# Shaping an antibody Fv against a HicA family toxin

An isoleucine juts from a β-strand of the target, a type II toxin-antitoxin system HicA family toxin from Acidobacteriota. Around it lies a site made mostly of strands, with helical residues to one side. Every structure and binding outcome here is computed, and none is measured.

Target sequence: MSLTEKQKRLLRTIVAEPAMADAKFGELQRLLTALGAKSIRGESGQMAFALPDGVLLALSWPNSQDAVRGYQLASLSQALRRAGLAEK

Starting Fv: VH: QVQLVQSGAEVKKPGSSVKVSCKASGGSFSDEAISWVRQAPGQGLEWMGGIIPGFGYANYAQKFQGRVTITADESTSTAYMELSSLRSEDTAVYYCARGQLDLSDPDIIRLQAFDIWGQGTTVTVSS VL: QSALTQPASVSASPGQSITISCTGTSSNIGRYNSVSWYQQHPGKAPKLLIFDVSKRASGVSHRFSGSKSGNTASLTISGLQAEDEADYYCASSAGIFQLVFGTGTKVTVL

In silico complex, binder last:
């Protein structure tokens, strides 16, 4: 599945400047799905992802319209780099 | 409501392998962990490993690394545990158990507790 | 990972209270608030009593309570009854998708 131009911009921002990313959980979930991630739903607005190389991360949110917190975006940036997805 | 039903008892010879199944009904199979826990006669509970079916991600206790393989089939809601190179000390009851995952830390996925247990499968290893 | 240490057995008369200790390390009990306790009657699968250190599972009597301090967790059974005679196991998270059980405690009701 290829990324849209909006998704490419979001990916680049998350990787380069995660503190500058302004993303709702739904946008991040769609991006991660487009990158080939699998997901499971956790308790109380938590979700975990397995990136294609088996890199695991968890995100939390009250609902899909809420912005994801900065420290989680930093963790996501590191996970994307470890999975080799930073240049997509 | 949620139930785990395991395959029947097995008698095996040393050096062979055994594969035990654990079928889940009710609940969300893909989103929860299924673990395998064994108990030798007169002994305590021993966590062998587990799988997150939605990821196909399995992890194992160090003691069993290399001899155990845990898999899941989402289409049938069934988890499997295969133990190879069987020895007499592998004679035990093998339980599957479902548990919640702690996802509060973004870098670490943790097992919490096992709220649903299968009925157990007795595996006897004798010559 | 070494098993969590529990006393091998504890005995008391009906109506008394008992406490079962479960000692681990700073890498499991000391690090995570994930201690769980299980009751097992002979020939049966274990049953969850306590999760997240002190929360009772659905339908579990208030006679069962859990706590921890440092690297040691405790299960207290108050008002001991004959049906409480069983084996008891603690468990804790021990890292990424890792769990360890305690050695087990046989409770005898005198």
């Amino acid at each position: 599945m290829s990324l849209t131009e909006k998704q490419k911009r979001l990916l680049r921002t998350i990787v380069a400047e995660p503190a500058m990313a302004d993303a709702k959980f739904g946008e991040l979930q769609r991006l991660l799905t487009a990158l080939g991630a699998k997901s499971i739903r956790g308790e109380s607005g938590q979700m975990a992802f397995a990136l294609p190389d088996g890199v695991l991360l968890a995100l939390s949110w009250p609902n899909s319209q809420d912005a994801v917190r900065g420290y989680q975006l930093a963790s996501l940036s590191q996970a994307l780099r470890r999975a080799g997805l930073a240049e997509k | 409501q949620v139930q785990l039903v395991q395959s029947g008892a097995e008698v095996k010879k040393p050096g062979s392998s055994v594969k035990v199944s654990c079928k889940a009904s009710g609940g969300s199979f893909s989103d929860e962990a299924i673990s395998w826990v064994r108990q030798a006669p007169g002994q305590g509970l021993e966590w062998m490993g587990g799988i997150i079916p939605g990821f196909g991600y399995a992890n194992y206790a160090q003691k069993f690394q290399g001899r155990v393989t845990i898999t899941a089939d989402e289409s049938t809601s069934t988890a499997y545990m295969e133990l190879s190179s069987l020895r007499s000390e592998d004679t035990a009851v093998y339980y599957c158990a479902r548990g919640q995952l702690d996802l509060s830390d973004p870098d670490i996925i943790r097992l919490q507790a096992f709220d649903i247990w299968g009925q157990g499968t007795t595996v006897t290893v004798s010559s | 990972q070494s098993a969590l240490t529990q006393p091998a057995s504890v005995s008391a008369s009906p109506g008394q209270s008992i406490t079962i200790s479960c000692t681990g390390t700073s890498s499991n009990i000391g690090r995570y608030n994930s201690v769980s306790w299980y009751q097992q009657h002979p020939g049966k699968a274990p049953k969850l009593l306590i999760f997240d250190v002190s929360k009772r599972a659905s339908g579990v009597s208030h006679r069962f309570s859990g706590s921890k301090s440092g690297n040691t967790a405790s299960l207290t059974i108050s008002g001991l009854q004959a049906e409480d005679e069983a084996d008891y196991y603690c468990a804790s998270s021990a890292g990424i998708f890792q769990l360890v059980f305690g050695t087990g405690t046989k409770v005898t009701v005198l």

Numbering runs sequentially along each chain, with no antibody scheme applied. At the start, heavy-chain D31 and I52 rest against that isoleucine, target I40. Heavy-chain F55 and Y57 in CDR-H2, and L103, P106 and I109 in CDR-H3, also meet the strands. Each variant is built on, and compared with, the best design so far, called the template.

## 1. Is predicted binding better after heavy-chain S30N, or not?

Not better; it is about the same. Serine at this CDR-H1 position only grazes target I40, and asparagine does likewise. Exchanging small polar side chains at the rim seems to matter little, and the template keeps S30.

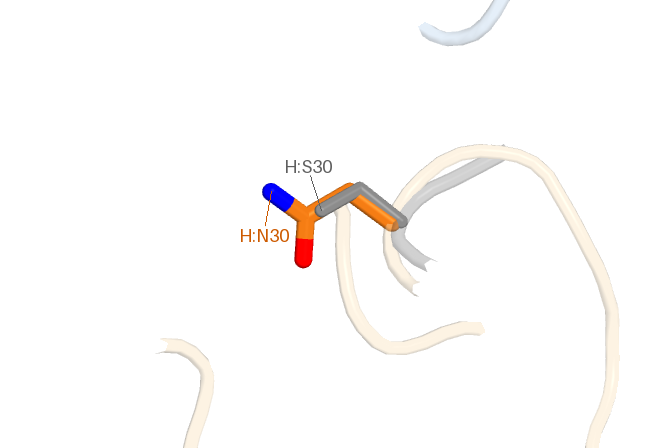
Heavy-chain S30N, with the old side chain gray and the new one orange; target residues, blue in these close-ups, are too distant to appear here. Throughout, dashed lines are the polar contacts of just the one model drawn; the description keeps to bonds found in a majority of the models.

## 2. Is the heavy-chain I109L variant predicted to bind more tightly than the template?

No, about as tightly. Both isomers lie against target L56, so this hydrophobic contact from CDR-H3 appears indifferent to where the side chain branches. I109 stays.

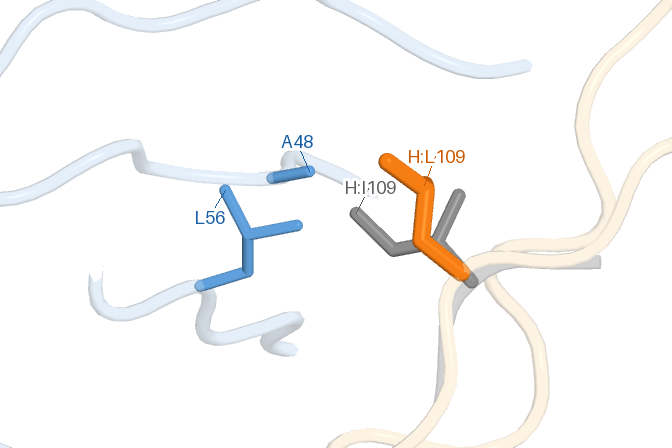
Heavy-chain I109L beside target A48 and L56.

## 3. Do heavy-chain G54D, D105S and P106L do anything to predicted binding?

Yes, they weaken it. In the template, heavy-chain G54 brushes target K38 and I40, D105 brushes target A58, and P106 forms a backbone-to-backbone hydrogen bond with that same alanine. The variant has no reliable pose. Replacing glycine or proline can reshape a loop, but no single mutation can be blamed, and none is kept.

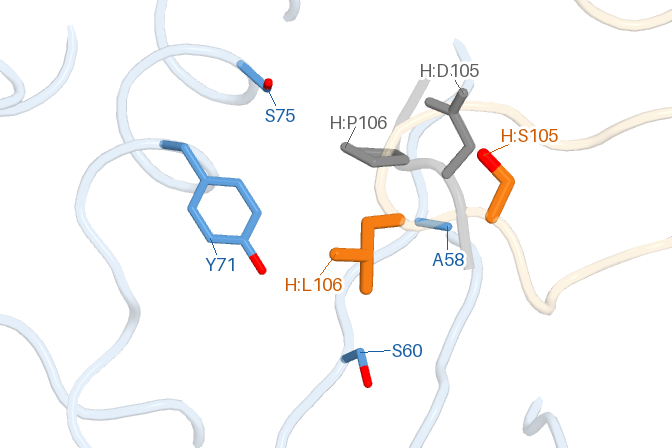
Heavy-chain P106L and D105S near target A58, S60, Y71 and S75.

## 4. What is the expected outcome of heavy-chain D31V and S104D with light-chain Q98G?

Probably diminished binding. Heavy-chain D31 touches target I40 and R41 and hydrogen-bonds to the R41 backbone, which a valine side chain cannot do. Heavy-chain S104 only skims target Q46, and light-chain Q98 has no stable contact. Losing the hydrogen bond is a plausible cause, though three mutations and an uncertain pose leave that open. The template stands.

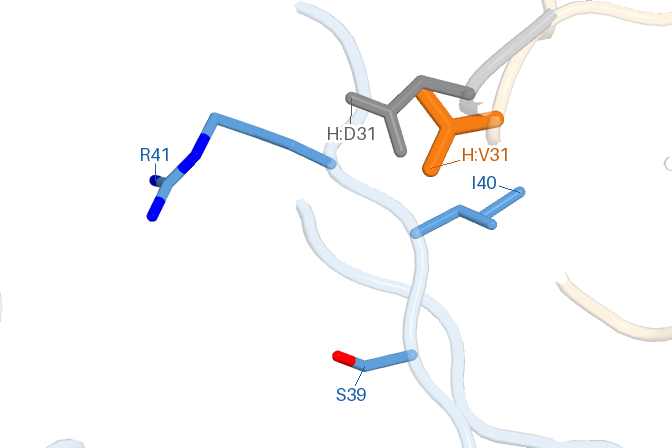
Heavy-chain D31V near target S39, I40 and R41, with the variant laid onto the earlier design's pose.

## 5. Does heavy-chain F55L impair predicted binding?

No, it improves it. Phenylalanine lies across target K38, S39, I40, A48, F49, A50 and L56. Leucine keeps all of these but L56, and heavy-chain I109 now reaches target A48. The smaller side chain may sit more comfortably on this patch of sheet, letting CDR-H3 settle closer. This variant becomes the template.

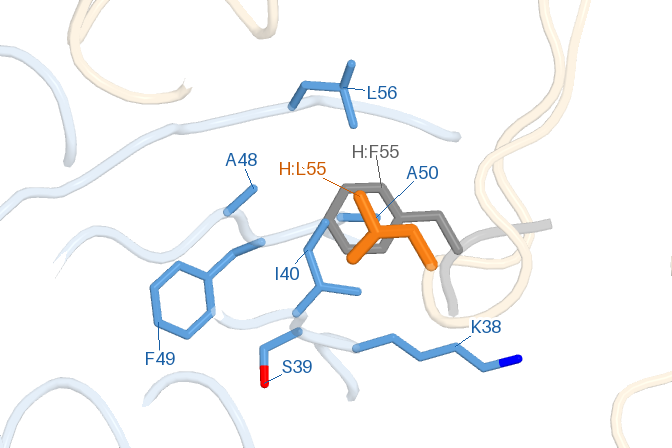
Heavy-chain F55L against target K38, S39, I40, A48, F49, A50 and L56.

## 6. After heavy-chain I108Q, is the modelled binding better or not?

Better, yes. Isoleucine makes only glancing contact with target A58, and glutamine holds no lasting contact at all. Nearby, heavy-chain P106 gains packing against target Y71 and S75, while I109 loses target A48. The benefit therefore looks indirect: a polar residue that tolerates solvent may let CDR-H3 lean toward the helix. Q108 joins the template.

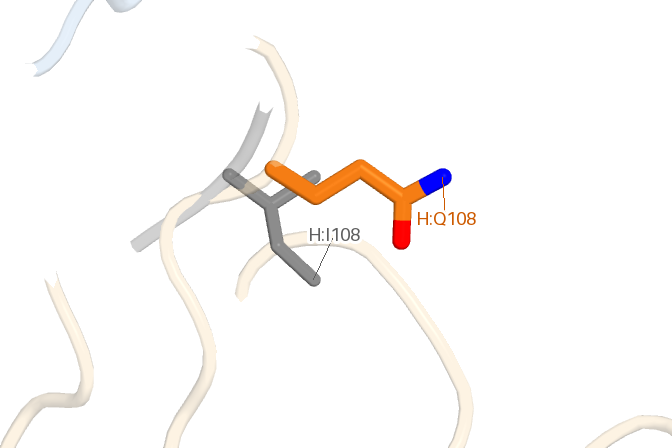
Heavy-chain I108Q, with no target residue near enough to be drawn.

## 7. Does the heavy-chain L55I variant bind more tightly than the template in the model?

No, far less tightly. Leucine covers the patch around target I40, A48 and A50, whereas the isoleucine variant finds no dependable pose. The two are equal in size, so shape is the likely issue: branching next to the backbone may crowd the loop or shorten the reach. L55 remains.

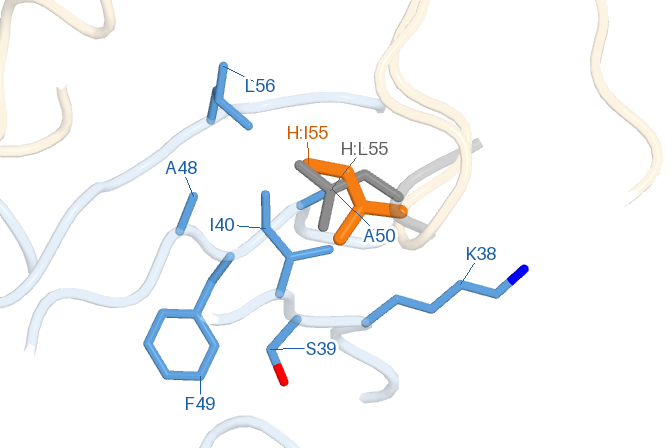
Heavy-chain L55I at the patch that includes target I40, A48, A50 and L56.

## 8. Do heavy-chain G54I, Y57G and S104D affect computed binding at all?

Yes, they weaken it greatly. In the template, heavy-chain G54 skims target K38, S39 and I40, Y57 leans on target G54 and L56, and S104 grazes target Q46. The variant cannot be placed with confidence. It adds bulk close to the strand, removes an aromatic ring and introduces a charge, any of which could hurt. All are discarded.

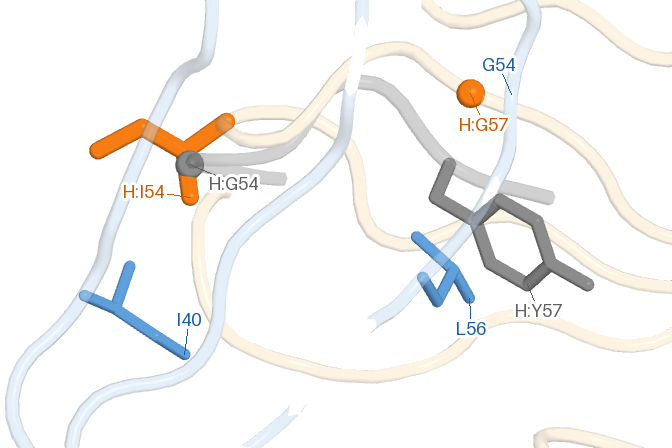
Heavy-chain G54I and Y57G near target I40, G54 and L56.

## 9. What outcome is expected from heavy-chain L55W?

Probably much diminished binding. Leucine's packing across target K38 to I40 and A48 to A50 gives way to no trustworthy pose. Since phenylalanine already fares worse than leucine, the still larger indole is probably too much for the space. The template is unchanged.

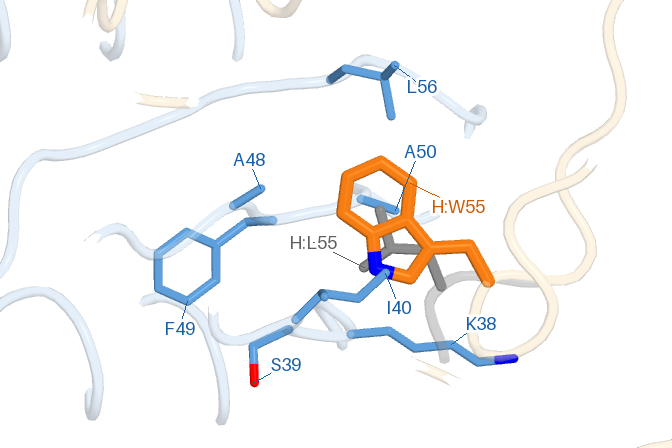
Heavy-chain L55W at the surface formed by target K38 to I40, A48 to A50 and L56.

## 10. Are heavy-chain D31G, L101E and L103Y predicted to impair binding?

Yes, severely. In the template, heavy-chain D31 rests on target I40, L101 lightly touches it, and L103 lies against target Q46 and A48. No convincing pose emerges for the variant. A charge beside I40, a ring over A48 or the missing aspartate could each be responsible. None is carried forward.

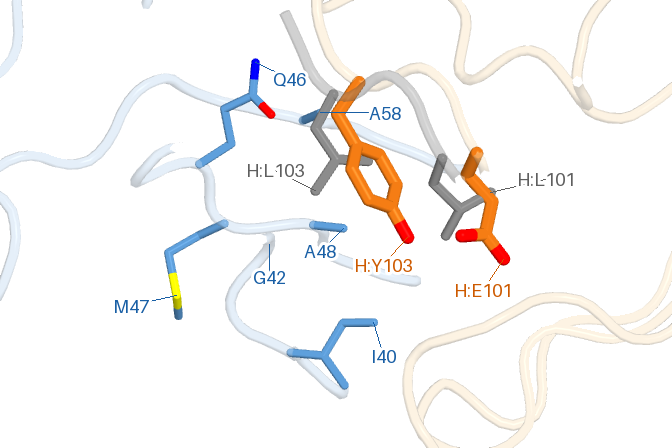
Heavy-chain L103Y and L101E near target I40, Q46, M47, A48 and A58.

## 11. Is binding predicted to be better with heavy-chain D31Y, Y57N and L101R, or not?

It is not; it is much worse, and the Fv docks differently. Heavy-chain position 31 leaves target I40, its tyrosine landing on target Q46 and A58. N57 loses the old tyrosine's hold on target G54 and L56, and R101 lacks even leucine's faint touch on I40. Together, the mutations seem to undo the original fit, so the template stays.

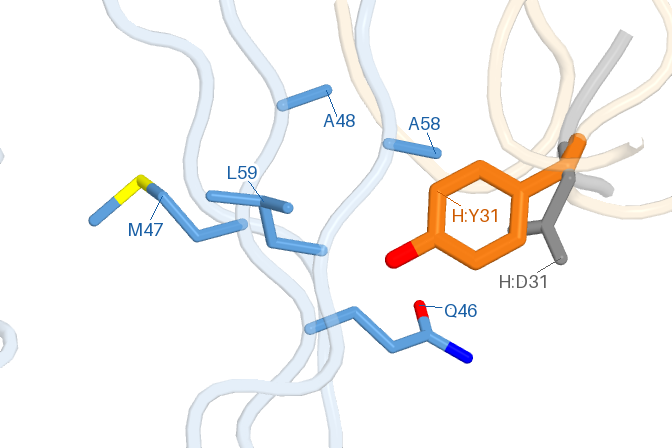
Heavy-chain D31Y near target Q46, M47, A48, A58 and L59, with the old binder laid onto the new pose.

## 12. Is a variant with heavy-chain L55F and Q108I plus light-chain I96N expected to bind more tightly?

No, much less tightly. Heavy-chain F55 regains target L56, I108 again brushes target A58, and L103 adds target M47 and a backbone hydrogen bond to Q46. However, heavy-chain Y57 loses target G54, and P106 loses target Y71. Light-chain position 96 grazes target L56 either way. Reversing two earlier gains is the likeliest explanation, and the added contacts do not compensate. The variant is dropped.

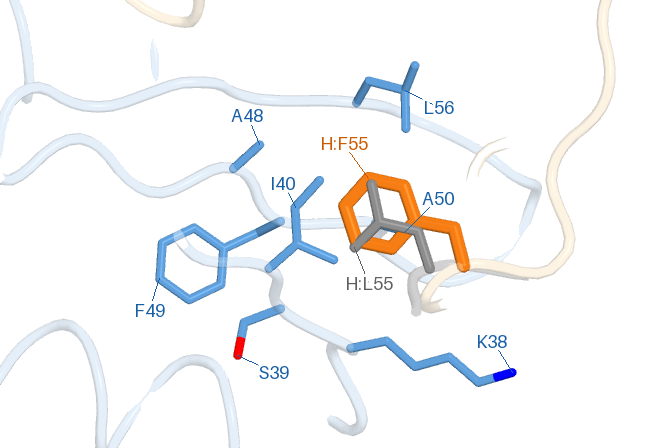
Heavy-chain L55F against target K38 to I40, A48 to A50 and L56.

## 13. Does heavy-chain D107N, with light-chain I96T and L99Y, do anything to modelled binding?

Yes, the combination strengthens it. Heavy-chain N107 hydrogen-bonds to target S75 just as aspartate does, so that bond needs no charge. Light-chain position 96 still only skims target L56, and position 99 has no steady contact before or after. The contacts do not explain the gain, and no one mutation can claim it. All three enter the template.

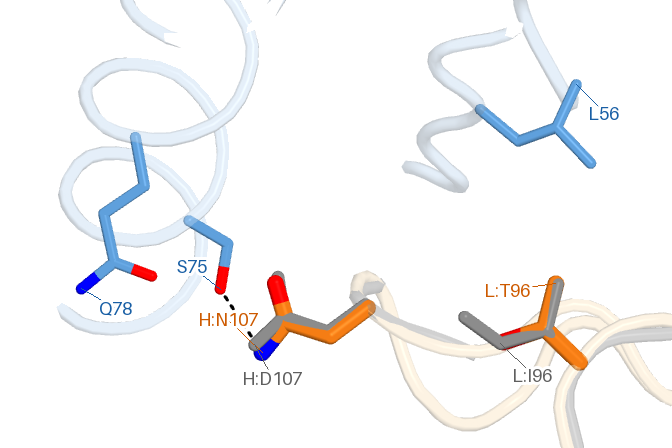
Heavy-chain D107N and light-chain I96T near target L56, S75 and Q78.

## 14. What is the expected result of heavy-chain S30A, L55M and L103V?

Probably far weaker binding. Heavy-chain A30 grazes target I40 as serine does, but M55 lets go of target K38 and S39, and the shorter V103 keeps target Q46 without reaching A48. Heavy-chain D31 also loses its bond to the target R41 backbone, and P106 loses target S75. Thinner packing at both former leucines may loosen the whole interface, though their shares cannot be separated. The template stands.

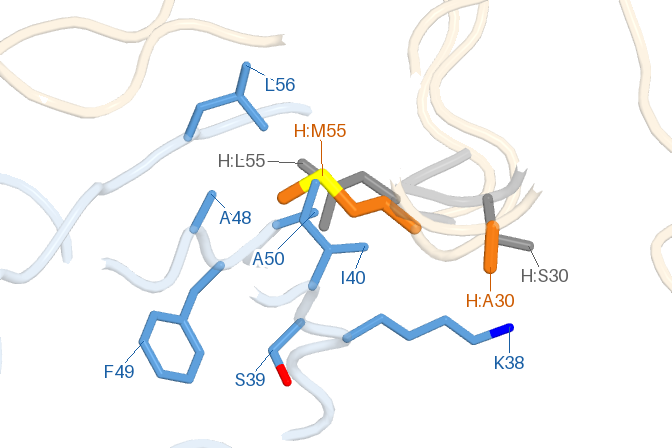
Heavy-chain L55M and S30A near target K38 to I40, A48 to A50 and L56.

## 15. Does heavy-chain P106R impair the computed binding?

Yes, badly. Arginine still touches target Y71 but gives up proline's packing on S75 and its backbone hydrogen bond with A58. The bonds from heavy-chain D31 to target R41 and from N107 to target S75 also vanish, although I109 gains target A48. Proline's rigid ring probably holds CDR-H3 in shape, and it is retained.

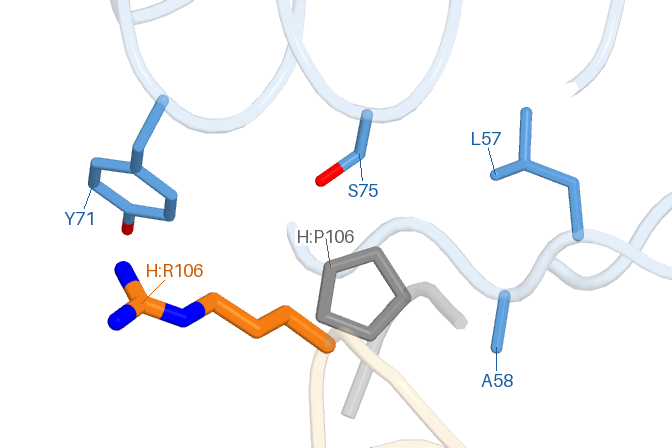
Heavy-chain P106R near target L57, A58, Y71 and S75.

## Which design comes out best?

Variant 13 does, carrying heavy-chain F55L, D107N and I108Q with light-chain I96T and L99Y. Its predicted binding is far better than that of the starting Fv, and its modelled interface is moderately confident.

Final Fv: VH: QVQLVQSGAEVKKPGSSVKVSCKASGGSFSDEAISWVRQAPGQGLEWMGGIIPGLGYANYAQKFQGRVTITADESTSTAYMELSSLRSEDTAVYYCARGQLDLSDPNQIRLQAFDIWGQGTTVTVSS VL: QSALTQPASVSASPGQSITISCTGTSSNIGRYNSVSWYQQHPGKAPKLLIFDVSKRASGVSHRFSGSKSGNTASLTISGLQAEDEADYYCASSAGTFQYVFGTGTKVTVL

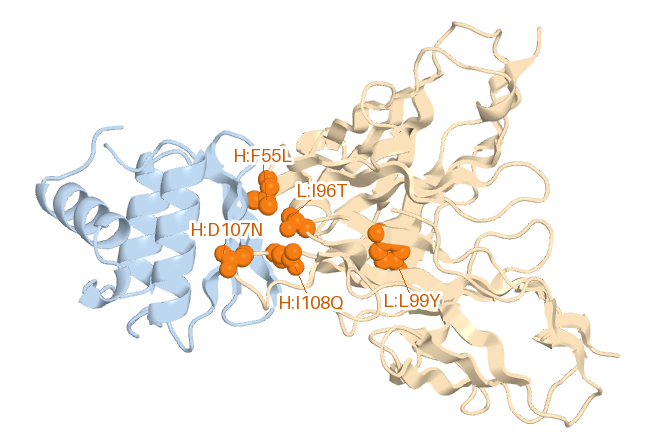
The whole final complex, with the target pale blue, the binder pale orange and side chains that differ from the start as orange spheres.

## What does this target want from a binder?

The predictions favor an interface carried by the heavy chain. Position 55 does best with leucine on the patch around target I40, A48 and A50. Around it, heavy-chain I52 meets target I40, L103 covers target Q46 and A48, and Y57 and an aliphatic residue at 109, isoleucine or leucine, meet target L56.

They also favor proline at heavy-chain 106, pairing with the target A58 backbone and resting on Y71 and S75, and polar glutamine over isoleucine at 108. Heavy-chain D31 and N107 supply hydrogen bonds to the target R41 backbone and S75.

The predictions argue against aromatic rings or isoleucine at heavy-chain 55, and against arginine at 106. Replacing heavy-chain D31, G54, Y57 or L103 also looks risky, though those positions are changed only in combination with others.